Nanobody substitutions against a Dictyostelia BolA family protein

The target is a BolA family protein from Dictyostelia: MVITTQILESRLKETFKDEKDKITIEDLSGGCGAKFQIIIGSDQFTGLGLLERHRLVNNLISDFMNDIHAVQLKTWTLSQYDEKIKQL

The starting nanobody binder, numbered sequentially along its chain: EVQLVESGGGLVQPGGSLRLSCAASGGTISNSLVGWFRQAPGKEREFVAAILTKYSAPAYADSVKGRFTISADNSKNTAYLQMNSLKPEDTAVYYCAKPRFGNSYDWGQGTLVTVSS

Computed backbone of the complex, before any changes:
């Protein structure tokens, strides 16, 4: 099964439902569904360290990981955007 | 891979304005993080501005906040940097960039901005 950005976004929106939440998913394999960058901005990450945030997101998409080669995660609170984007 | 081409650089007097463009091909930027960076002679490349294009959500370096505006036109697959109130210290080669997987970037060739009286 080829995993699409739409499939991943629909899964993540089941948890990140706030209208302020930001979900950006880019297929970095030219549409082959092999490599994705996922950026999530949400205050649900408040109080969680980076590993906890990545585990949360990985758990939500774990059933797709047999069909995906790699995922790069960026997980920010809504207030962290300005600071975190500079670290790119 | 995405190809990025910057344009709009030139010579401008202090206090003047320029608008830089970053046209993308070989891929879309409508769901991307796109950044502008600059490098002055003898200095390291520094962050200027970035935008999450899906949400038009910008971020800026403190040195340009209030003077520069980053935007994106997803229908034209192009990001822009509007630079107002330019100062001599803004003189640099300006690059647009887009992250690739594995912490590498797609970079443009750069466009020179010279601010001098």
């Amino acid at each position: 099964m080829v995993i699409t950005t739409q499939i991943l976004e629909s899964r993540l929106k089941e948890t990140f439902k706030d209208e302020k939440d930001k979900i950006t998913i880019e297929d970095l394999s030219g549409g082959c569904g092999a490599k994705f960058q996922i950026i999530i901005g949400s205050d649900q990450f408040t109080g969680l360290g980076l590993l906890e945030r990545h585990r949360l997101v990985n758990n939500l998409i774990s059933d797709f990981m047999n069909d995906i080669h790699a995922v790069q995660l960026k997980t920010w609170t809504l207030s962290q955007y300005d600071e975190k984007i500079k670290q790119l | 891979e995405v190809q990025l081409v910057e344009s709009g650089g030139g010579l401008v007097q202090p206090g003047g304005s320029l608008r830089l463009s970053c046209a993308a091909s070989g891929g879309t930027i409508s769901n991307s993080l796109v950044g502008w960076f600059r490098q002055a002679p003898g200095k390291e490349r520094e962050f200027v501005a970035a935008i999450l294009t899906k949400y038009s959500a910008p971020a800026y370096a403190d040195s340009v906040k209030g003077r520069f505006t980053i935007s994106a036109d997803n229908s034209k697959n192009t990001a822009y940097l509007q630079m107002n109130s330019l100062k001599p210290e803004d003189t640099a080669v300006y690059y647009c960039a887009k992250p690739r997987f594995g912490n590498s970037y797609d970079w443009g060739q750069g466009t020179l901005v010279t601010v001098s009286s």

Nothing here was measured in a lab; every structure and every outcome is a computed prediction.

Round 1. What does L33->T + P58->L, in the binder's CDR1 and CDR2, do to the starting design?

Prediction: The variant is expected to be a weaker binder. L33 rests against target I39, I85 and L88, whereas the smaller, more polar threonine keeps only L88. Position 58 goes from grazing the target to making no lasting contact, and binder L52 and A57 lose their backbone hydrogen bonds to target Y81. Poorer hydrophobic cover may contribute, and the start remains the running best.

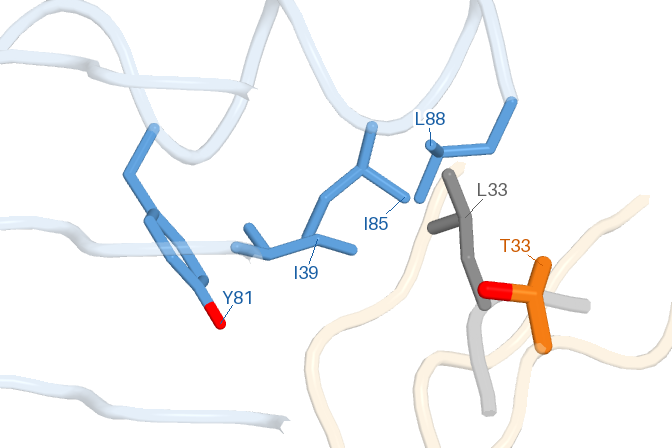
L33->T near target I39, I85 and L88, with the old side chain gray, the new one orange and target residues blue. Each close-up shows one of several predicted models, with close polar atoms joined by dashes; only those that persist from model to model count as bonds in the text.

Round 2. How does the binder fare with N31->H + K98->I, in CDR1 and CDR3?

Prediction: It falls far behind, with no reliable bound arrangement. N31 only brushes the target, but K98 forms a salt bridge with target E26. Isoleucine cannot pair with that charge, making it the likelier culprit.

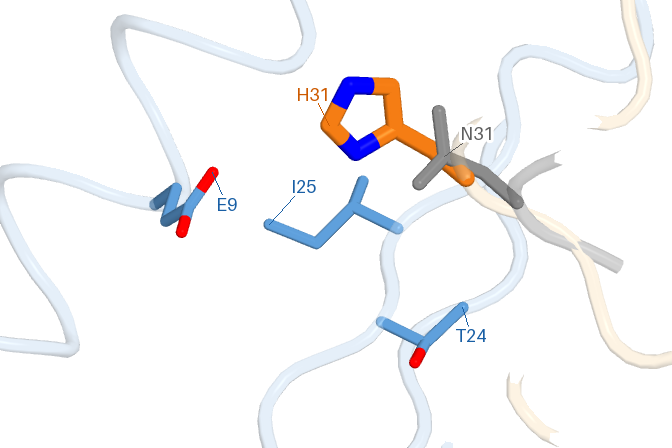
N31->H near target T24 and I25.

Round 3. What follows from S32->T + L52->D, in CDR1 and CDR2?

Prediction: The pair is predicted to stabilize the complex greatly and becomes the running best. Threonine keeps serine's hydrogen bond to target E26. L52 lay against target Y81 and bonded to it through the backbone; D52 touches and hydrogen-bonds to both Y81 and T24. A carboxylate suits these hydroxyl-bearing residues and may link the target's strand and helix, although the gain belongs to the pair. It comes despite lost hydrogen bonds from binder A57 and Y105.

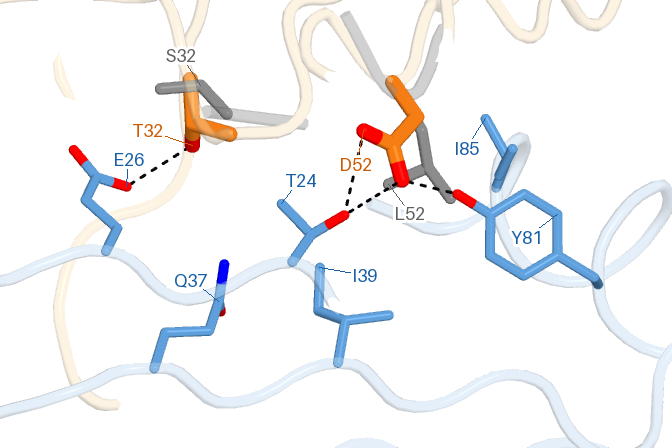
L52->D + S32->T near target T24, E26 and Y81.

Round 4. What happens when CDR3 takes P99->I + R100->S?

Prediction: A much weaker binder is expected, and its placement is uncertain. Both original residues merely skim the target around L28, so contacts do not explain the loss. Proline may help hold the loop's shape.

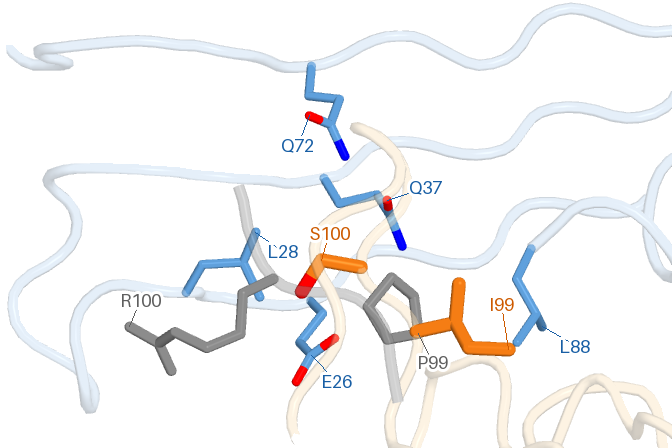
P99->I + R100->S laid onto the earlier design's pose, near target E26, L28, Q37 and Q72.

Round 5. Where does Y55->H + F101->N, in CDR2 and CDR3, leave the design?

Prediction: It comes out far behind, without a dependable pose. Y55 lies on target K22 and I23 and hydrogen-bonds to the I23 backbone. F101 spreads across target L28, K35, A70, V71 and Q72. Smaller, more polar replacements probably cover these surfaces less well.

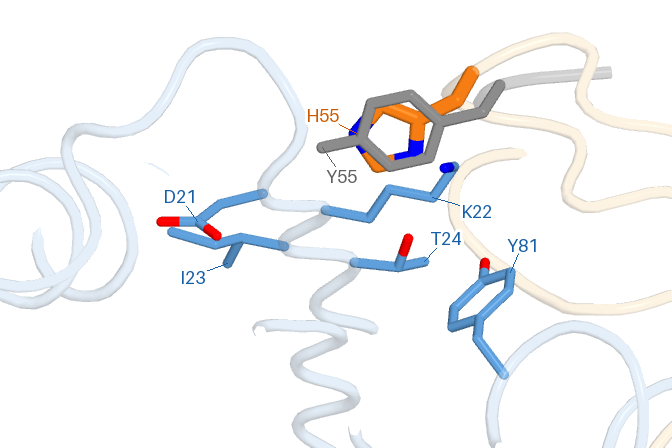
Y55->H near target K22 and I23.

Round 6. What is the effect of D52->L + Y55->N, both in CDR2?

Prediction: These substitutions are predicted to destabilize the complex severely, leaving no clear binding mode. Leucine has no side-chain group to bond with target T24 and Y81, and asparagine lacks the ring that covers target K22 and I23. Either could matter.

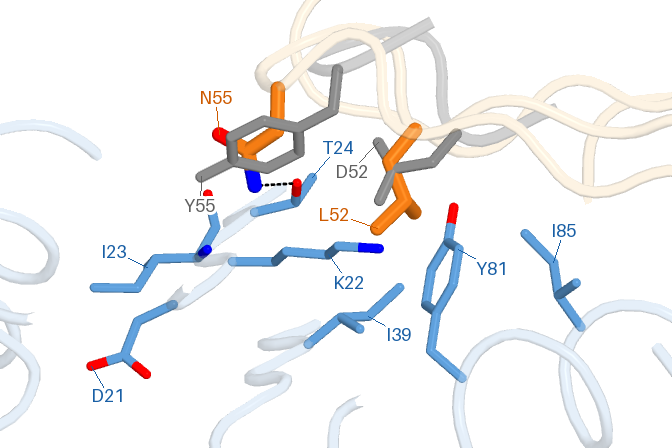
D52->L + Y55->N near target K22, I23, T24 and Y81.

Round 7. How does K98->Y + F101->W in CDR3 compare with the running best?

Prediction: It trails by a wide margin and cannot be placed with confidence. Tyrosine removes the positive charge facing target E26. Tryptophan remains aromatic but may be too large for the spot F101 occupies by target L28 and A70.

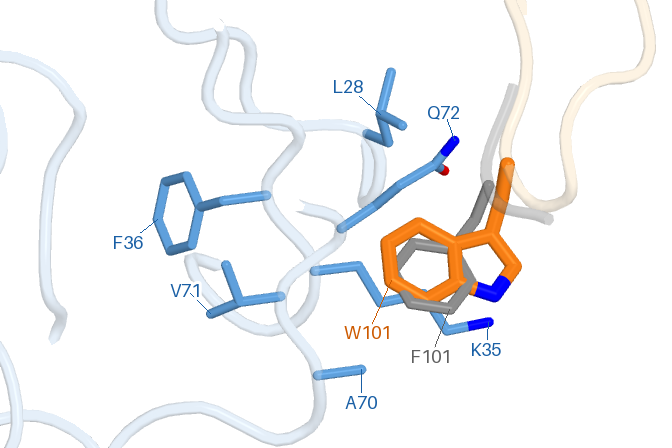
F101->W near target L28, K35, A70 and Q72.

Round 8. What comes of T32->Y + A50->L, in CDR1 and CDR2?

Prediction: The result is expected to be a far weaker binder, with its position unresolved. T32 hydrogen-bonds to target E26, and A50 sits against target I85. Both replacements add bulk where small residues already reach the target, so crowding is plausible.

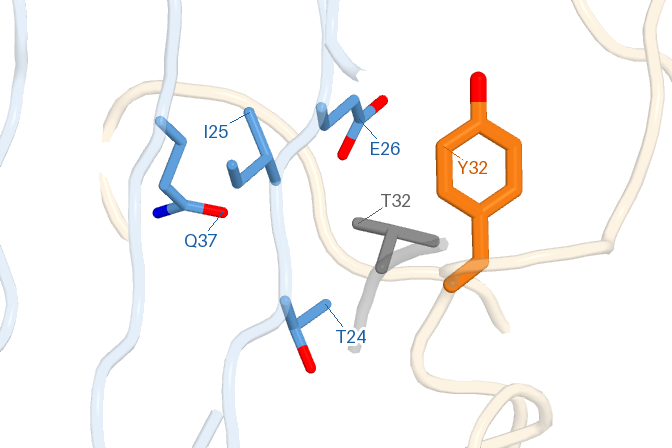
T32->Y near target T24, E26 and Q37.

Round 9. How does the complex respond to L33->D + I51->L + Y55->D, across CDR1 and CDR2?

Prediction: It is strongly destabilized in the model, which finds no convincing pose. L33 currently meets target I39 and L88, Y55 covers target K22 and I23, and I51 hardly reaches target I85. Putting charged aspartates against hydrophobic surfaces probably costs more than the conservative change at 51.

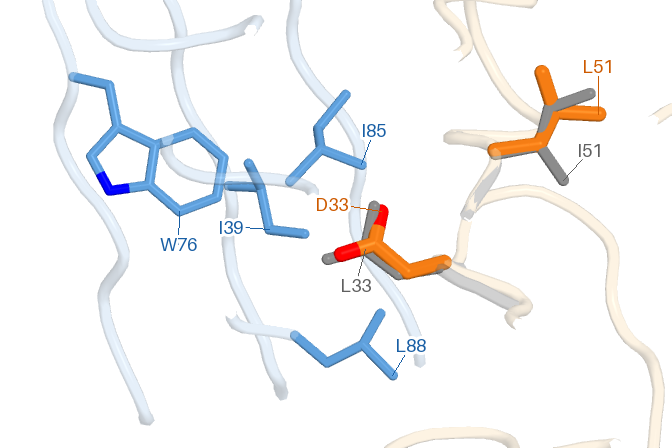
L33->D + I51->L laid onto the earlier design's pose, near target I39, I85 and L88.

Round 10. What does D52->L in CDR2 + F101->D + G102->T in CDR3 bring?

Prediction: The variant lands far behind, with no trustworthy arrangement. It gives up both the carboxylate beside target T24 and Y81 and the ring beside target L28. G102 bonds to target Q72 through its backbone, and branched threonine might disturb that geometry. These effects cannot be separated.

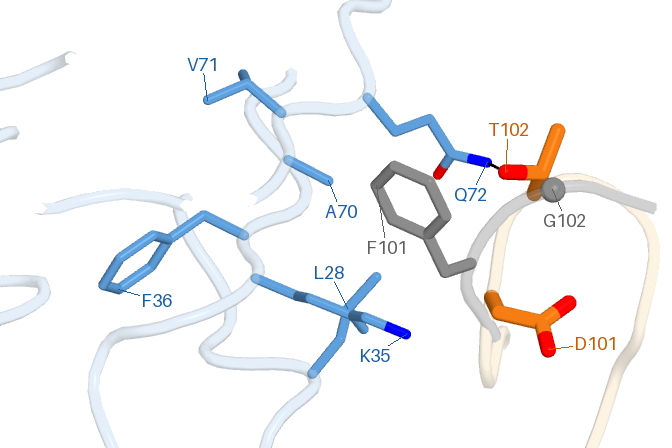
F101->D + G102->T near target L28, A70 and Q72.

Round 11. What about K54->M + F101->Q, in CDR2 and CDR3?

Prediction: Binding is expected to be much weaker, and the pose is in doubt. K54 forms a salt bridge with target E9, bonds to the target's I23 backbone and touches T24. Methionine has similar length but no charge, while glutamine at 101 removes the aromatic surface facing target L28 and A70.

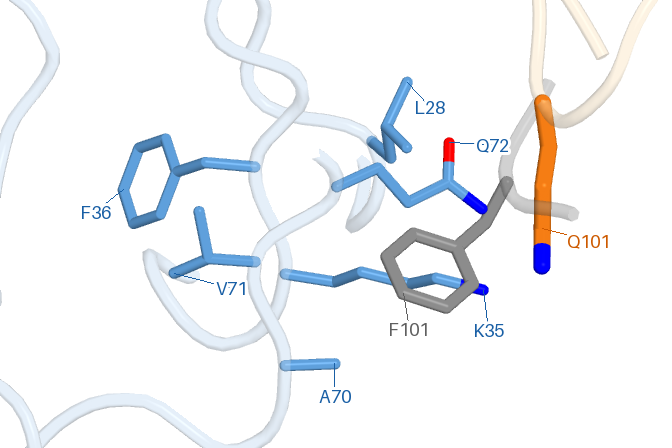
F101->Q near target L28, K35 and A70.

Round 12. What results from G35->R + Y55->F, in CDR1 and CDR2?

Prediction: This design comes out ahead and becomes the running best. G35 scarcely reached target L88. R35 lies along target I85 and Q87 and hydrogen-bonds to the backbone of K84, I85 and Q87, plausibly because arginine suits the free carbonyls at a helix end. F55 stays on target K22 and I23 but loses tyrosine's hydrogen bond. Binder P99 also gains contact with target Q37, and binder N103 bonds to target Q72 and K74. Arginine looks the likelier source of the gain, though it is not tested alone.

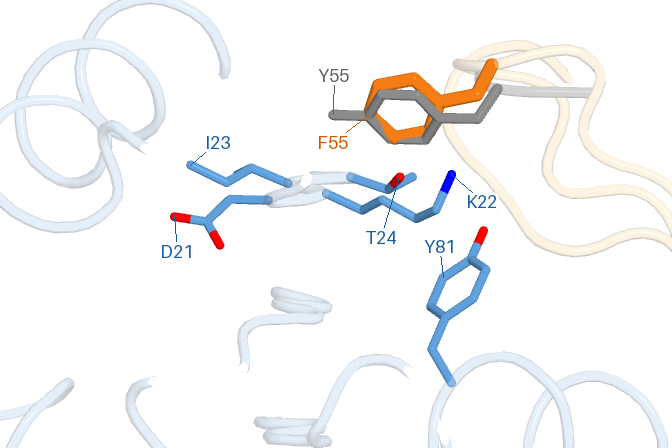
Y55->F near target K22 and I23.

Round 13. How does D52->N + F55->Y in CDR2 + F101->S in CDR3 turn out?

Prediction: A large destabilization is predicted, with no settled pose. Asparagine removes the charge beside target T24 and Y81, and serine strips away the ring beside target L28. Tyrosine already served at 55 in earlier designs, so it is the least suspect.

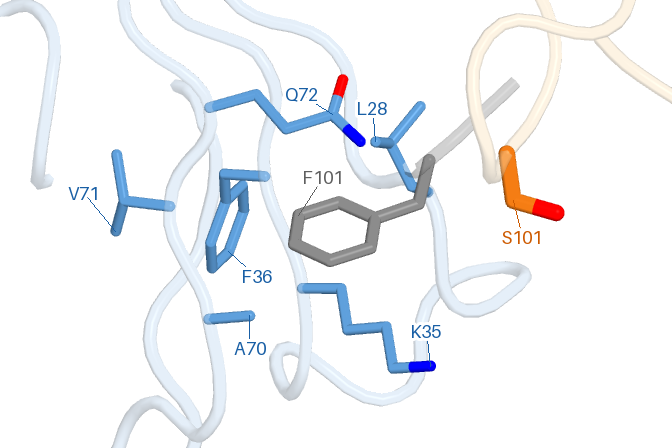
F101->S near target L28, K35 and A70.

Round 14. What is the outcome of L33->V + F101->Y, in CDR1 and CDR3?

Prediction: The variant comes out behind. The shorter valine keeps target I85 and picks up L88 but loses I39. Tyrosine retains most of phenylalanine's contacts, losing target V71, and binder R35 drops its bond to the target's K84 backbone. As in round 1, shortening residue 33 coincides with losing I39, suggesting that leucine's reach matters.

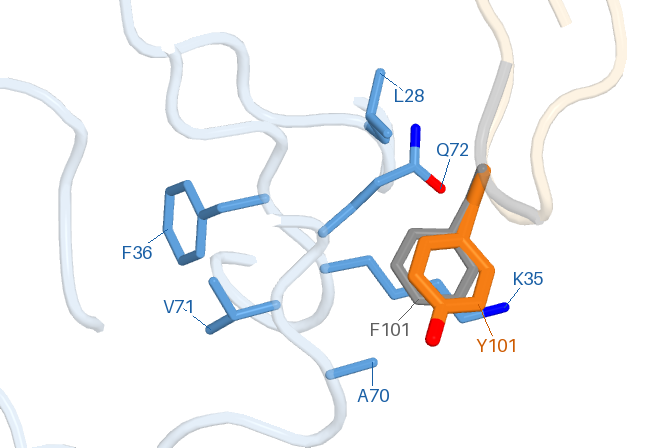
F101->Y near target L28, A70, V71 and Q72.

Round 15. What does L33->W + Y105->L, in CDR1 and CDR3, do?

Prediction: It is expected to give a far weaker binder, whose pose is unreliable. Tryptophan may overfill the space leucine occupies between target I39 and I85. The other substitution removes the ring resting on target L88, so the cause remains uncertain.

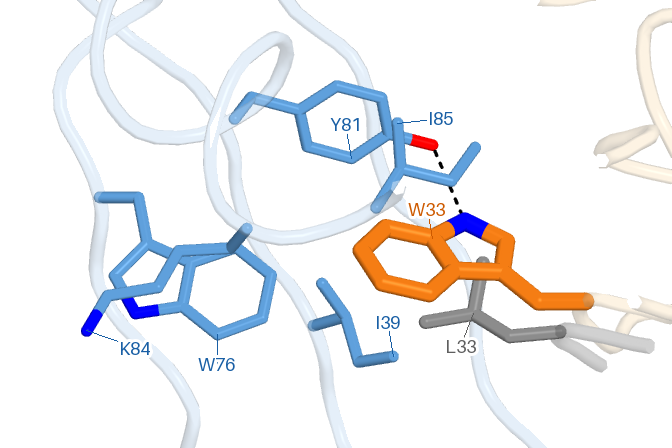
L33->W near target I39 and I85.

Round 16. Where does R35->N + F55->Y, in CDR1 and CDR2, stand?

Prediction: It stands far behind the running best. The short asparagine only grazes target I85 and K86, losing arginine's bonds to the helix end. CDR3 also loses contact with target Q37 and K35, along with N103's bond to target Q72. Y55 regains its bond to the target's I23 backbone, which points to the loss of arginine as the probable cause.

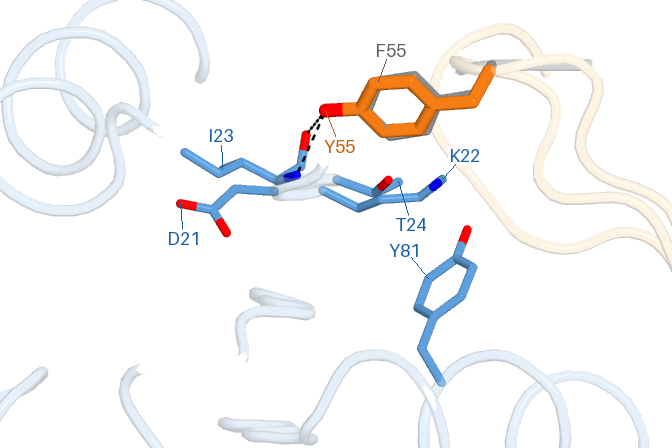
F55->Y near target K22 and I23.

Round 17. How does T32->S + F101->S, in CDR1 and CDR3, affect the complex?

Prediction: The pair is predicted to destabilize it sharply, and no credible pose emerges. Serine at 32 bonded to target E26 in the starting design, just as threonine does. Suspicion therefore falls mainly on losing F101's broad contact around target L28 and A70.

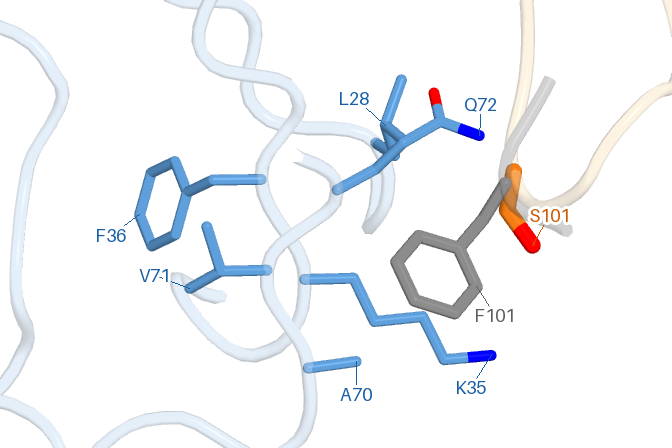
F101->S near target L28, K35 and A70.

Round 18. What happens with F55->Y in CDR2 + R100->T + Y105->T in CDR3?

Prediction: The design is expected to be a stronger binder and becomes the running best. Y55 restores the hydrogen bond to the target's I23 backbone. Where R100 only skimmed the target, T100 bonds through its own backbone to target Q72, perhaps because the loop settles differently. T105 largely gives up tyrosine's contact with target L88, and binder F101 loses target V71. The new bonds may outweigh these losses, but no single substitution can take the credit.

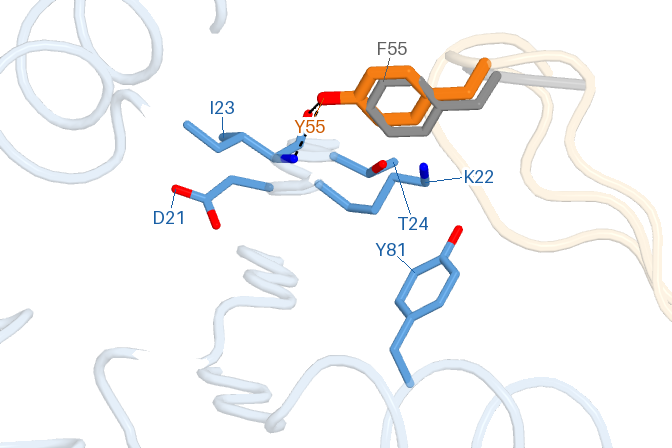
F55->Y near target K22 and I23.

Round 19. What follows from T32->V + Y55->F + N103->G, one in each CDR?

Prediction: The variant falls far behind. Valine has threonine's shape without its hydroxyl and loses the bond to target E26. F55 gives up the bond to target I23, and G103 loses those to target Q72 and K74. Binder L33 and R35 also shed contacts, while binder E1 comes near the like-charged target E26. Since F55 was tolerated in round 12, positions 32 and 103 seem likelier causes.

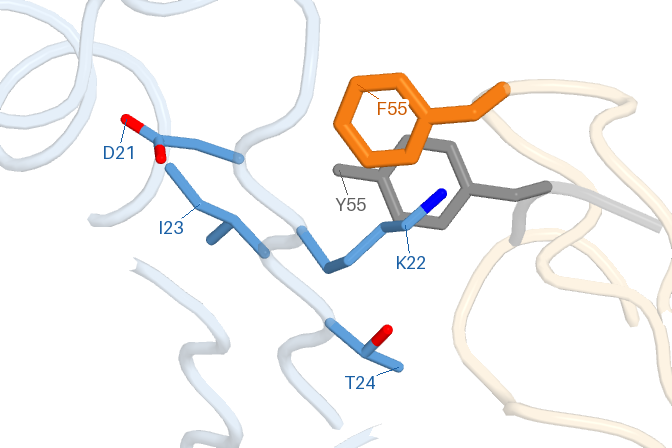
Y55->F near target K22, I23 and T24.

The best design overall comes from round 18. It carries S32->T + G35->R + L52->D + R100->T + Y105->T, has a confidently modelled interface and is expected to be a much stronger binder than the start.

Its sequence is: EVQLVESGGGLVQPGGSLRLSCAASGGTISNTLVRWFRQAPGKEREFVAAIDTKYSAPAYADSVKGRFTISADNSKNTAYLQMNSLKPEDTAVYYCAKPTFGNSTDWGQGTLVTVSS

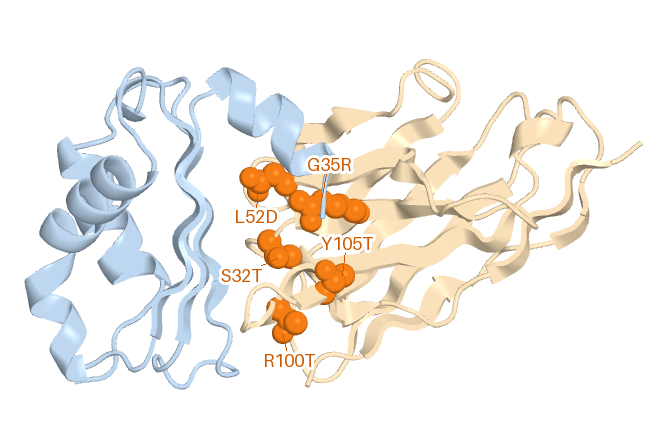
The whole final complex, with the target pale blue, the binder pale orange and side chains that differ from the start as orange spheres.

What does this target want from a binder? Because substitutions always came in groups, the preferences at each position are inferences. On the polar side, the predictions favor a small hydroxyl-bearing residue at binder 32 and lysine at 98 for target E26, lysine at 54 for target E9, and aspartate at 52 between target T24 and Y81. They favor a long arginine at 35 for the backbone at the target's helix end, and a CDR3 with P99, T100, G102 and N103 that hydrogen-bonds to target Q72 and K74.

For packing, they favor leucine at binder 33 against target I39 and I85, tyrosine or phenylalanine at 55 over target K22 and I23, and phenylalanine at 101 against target L28, K35 and A70. They argue against removing the paired charges, shortening residue 35, resizing residue 33, adding bulk at 32 and 50, or trading the rings at 55 and 101 for smaller polar side chains.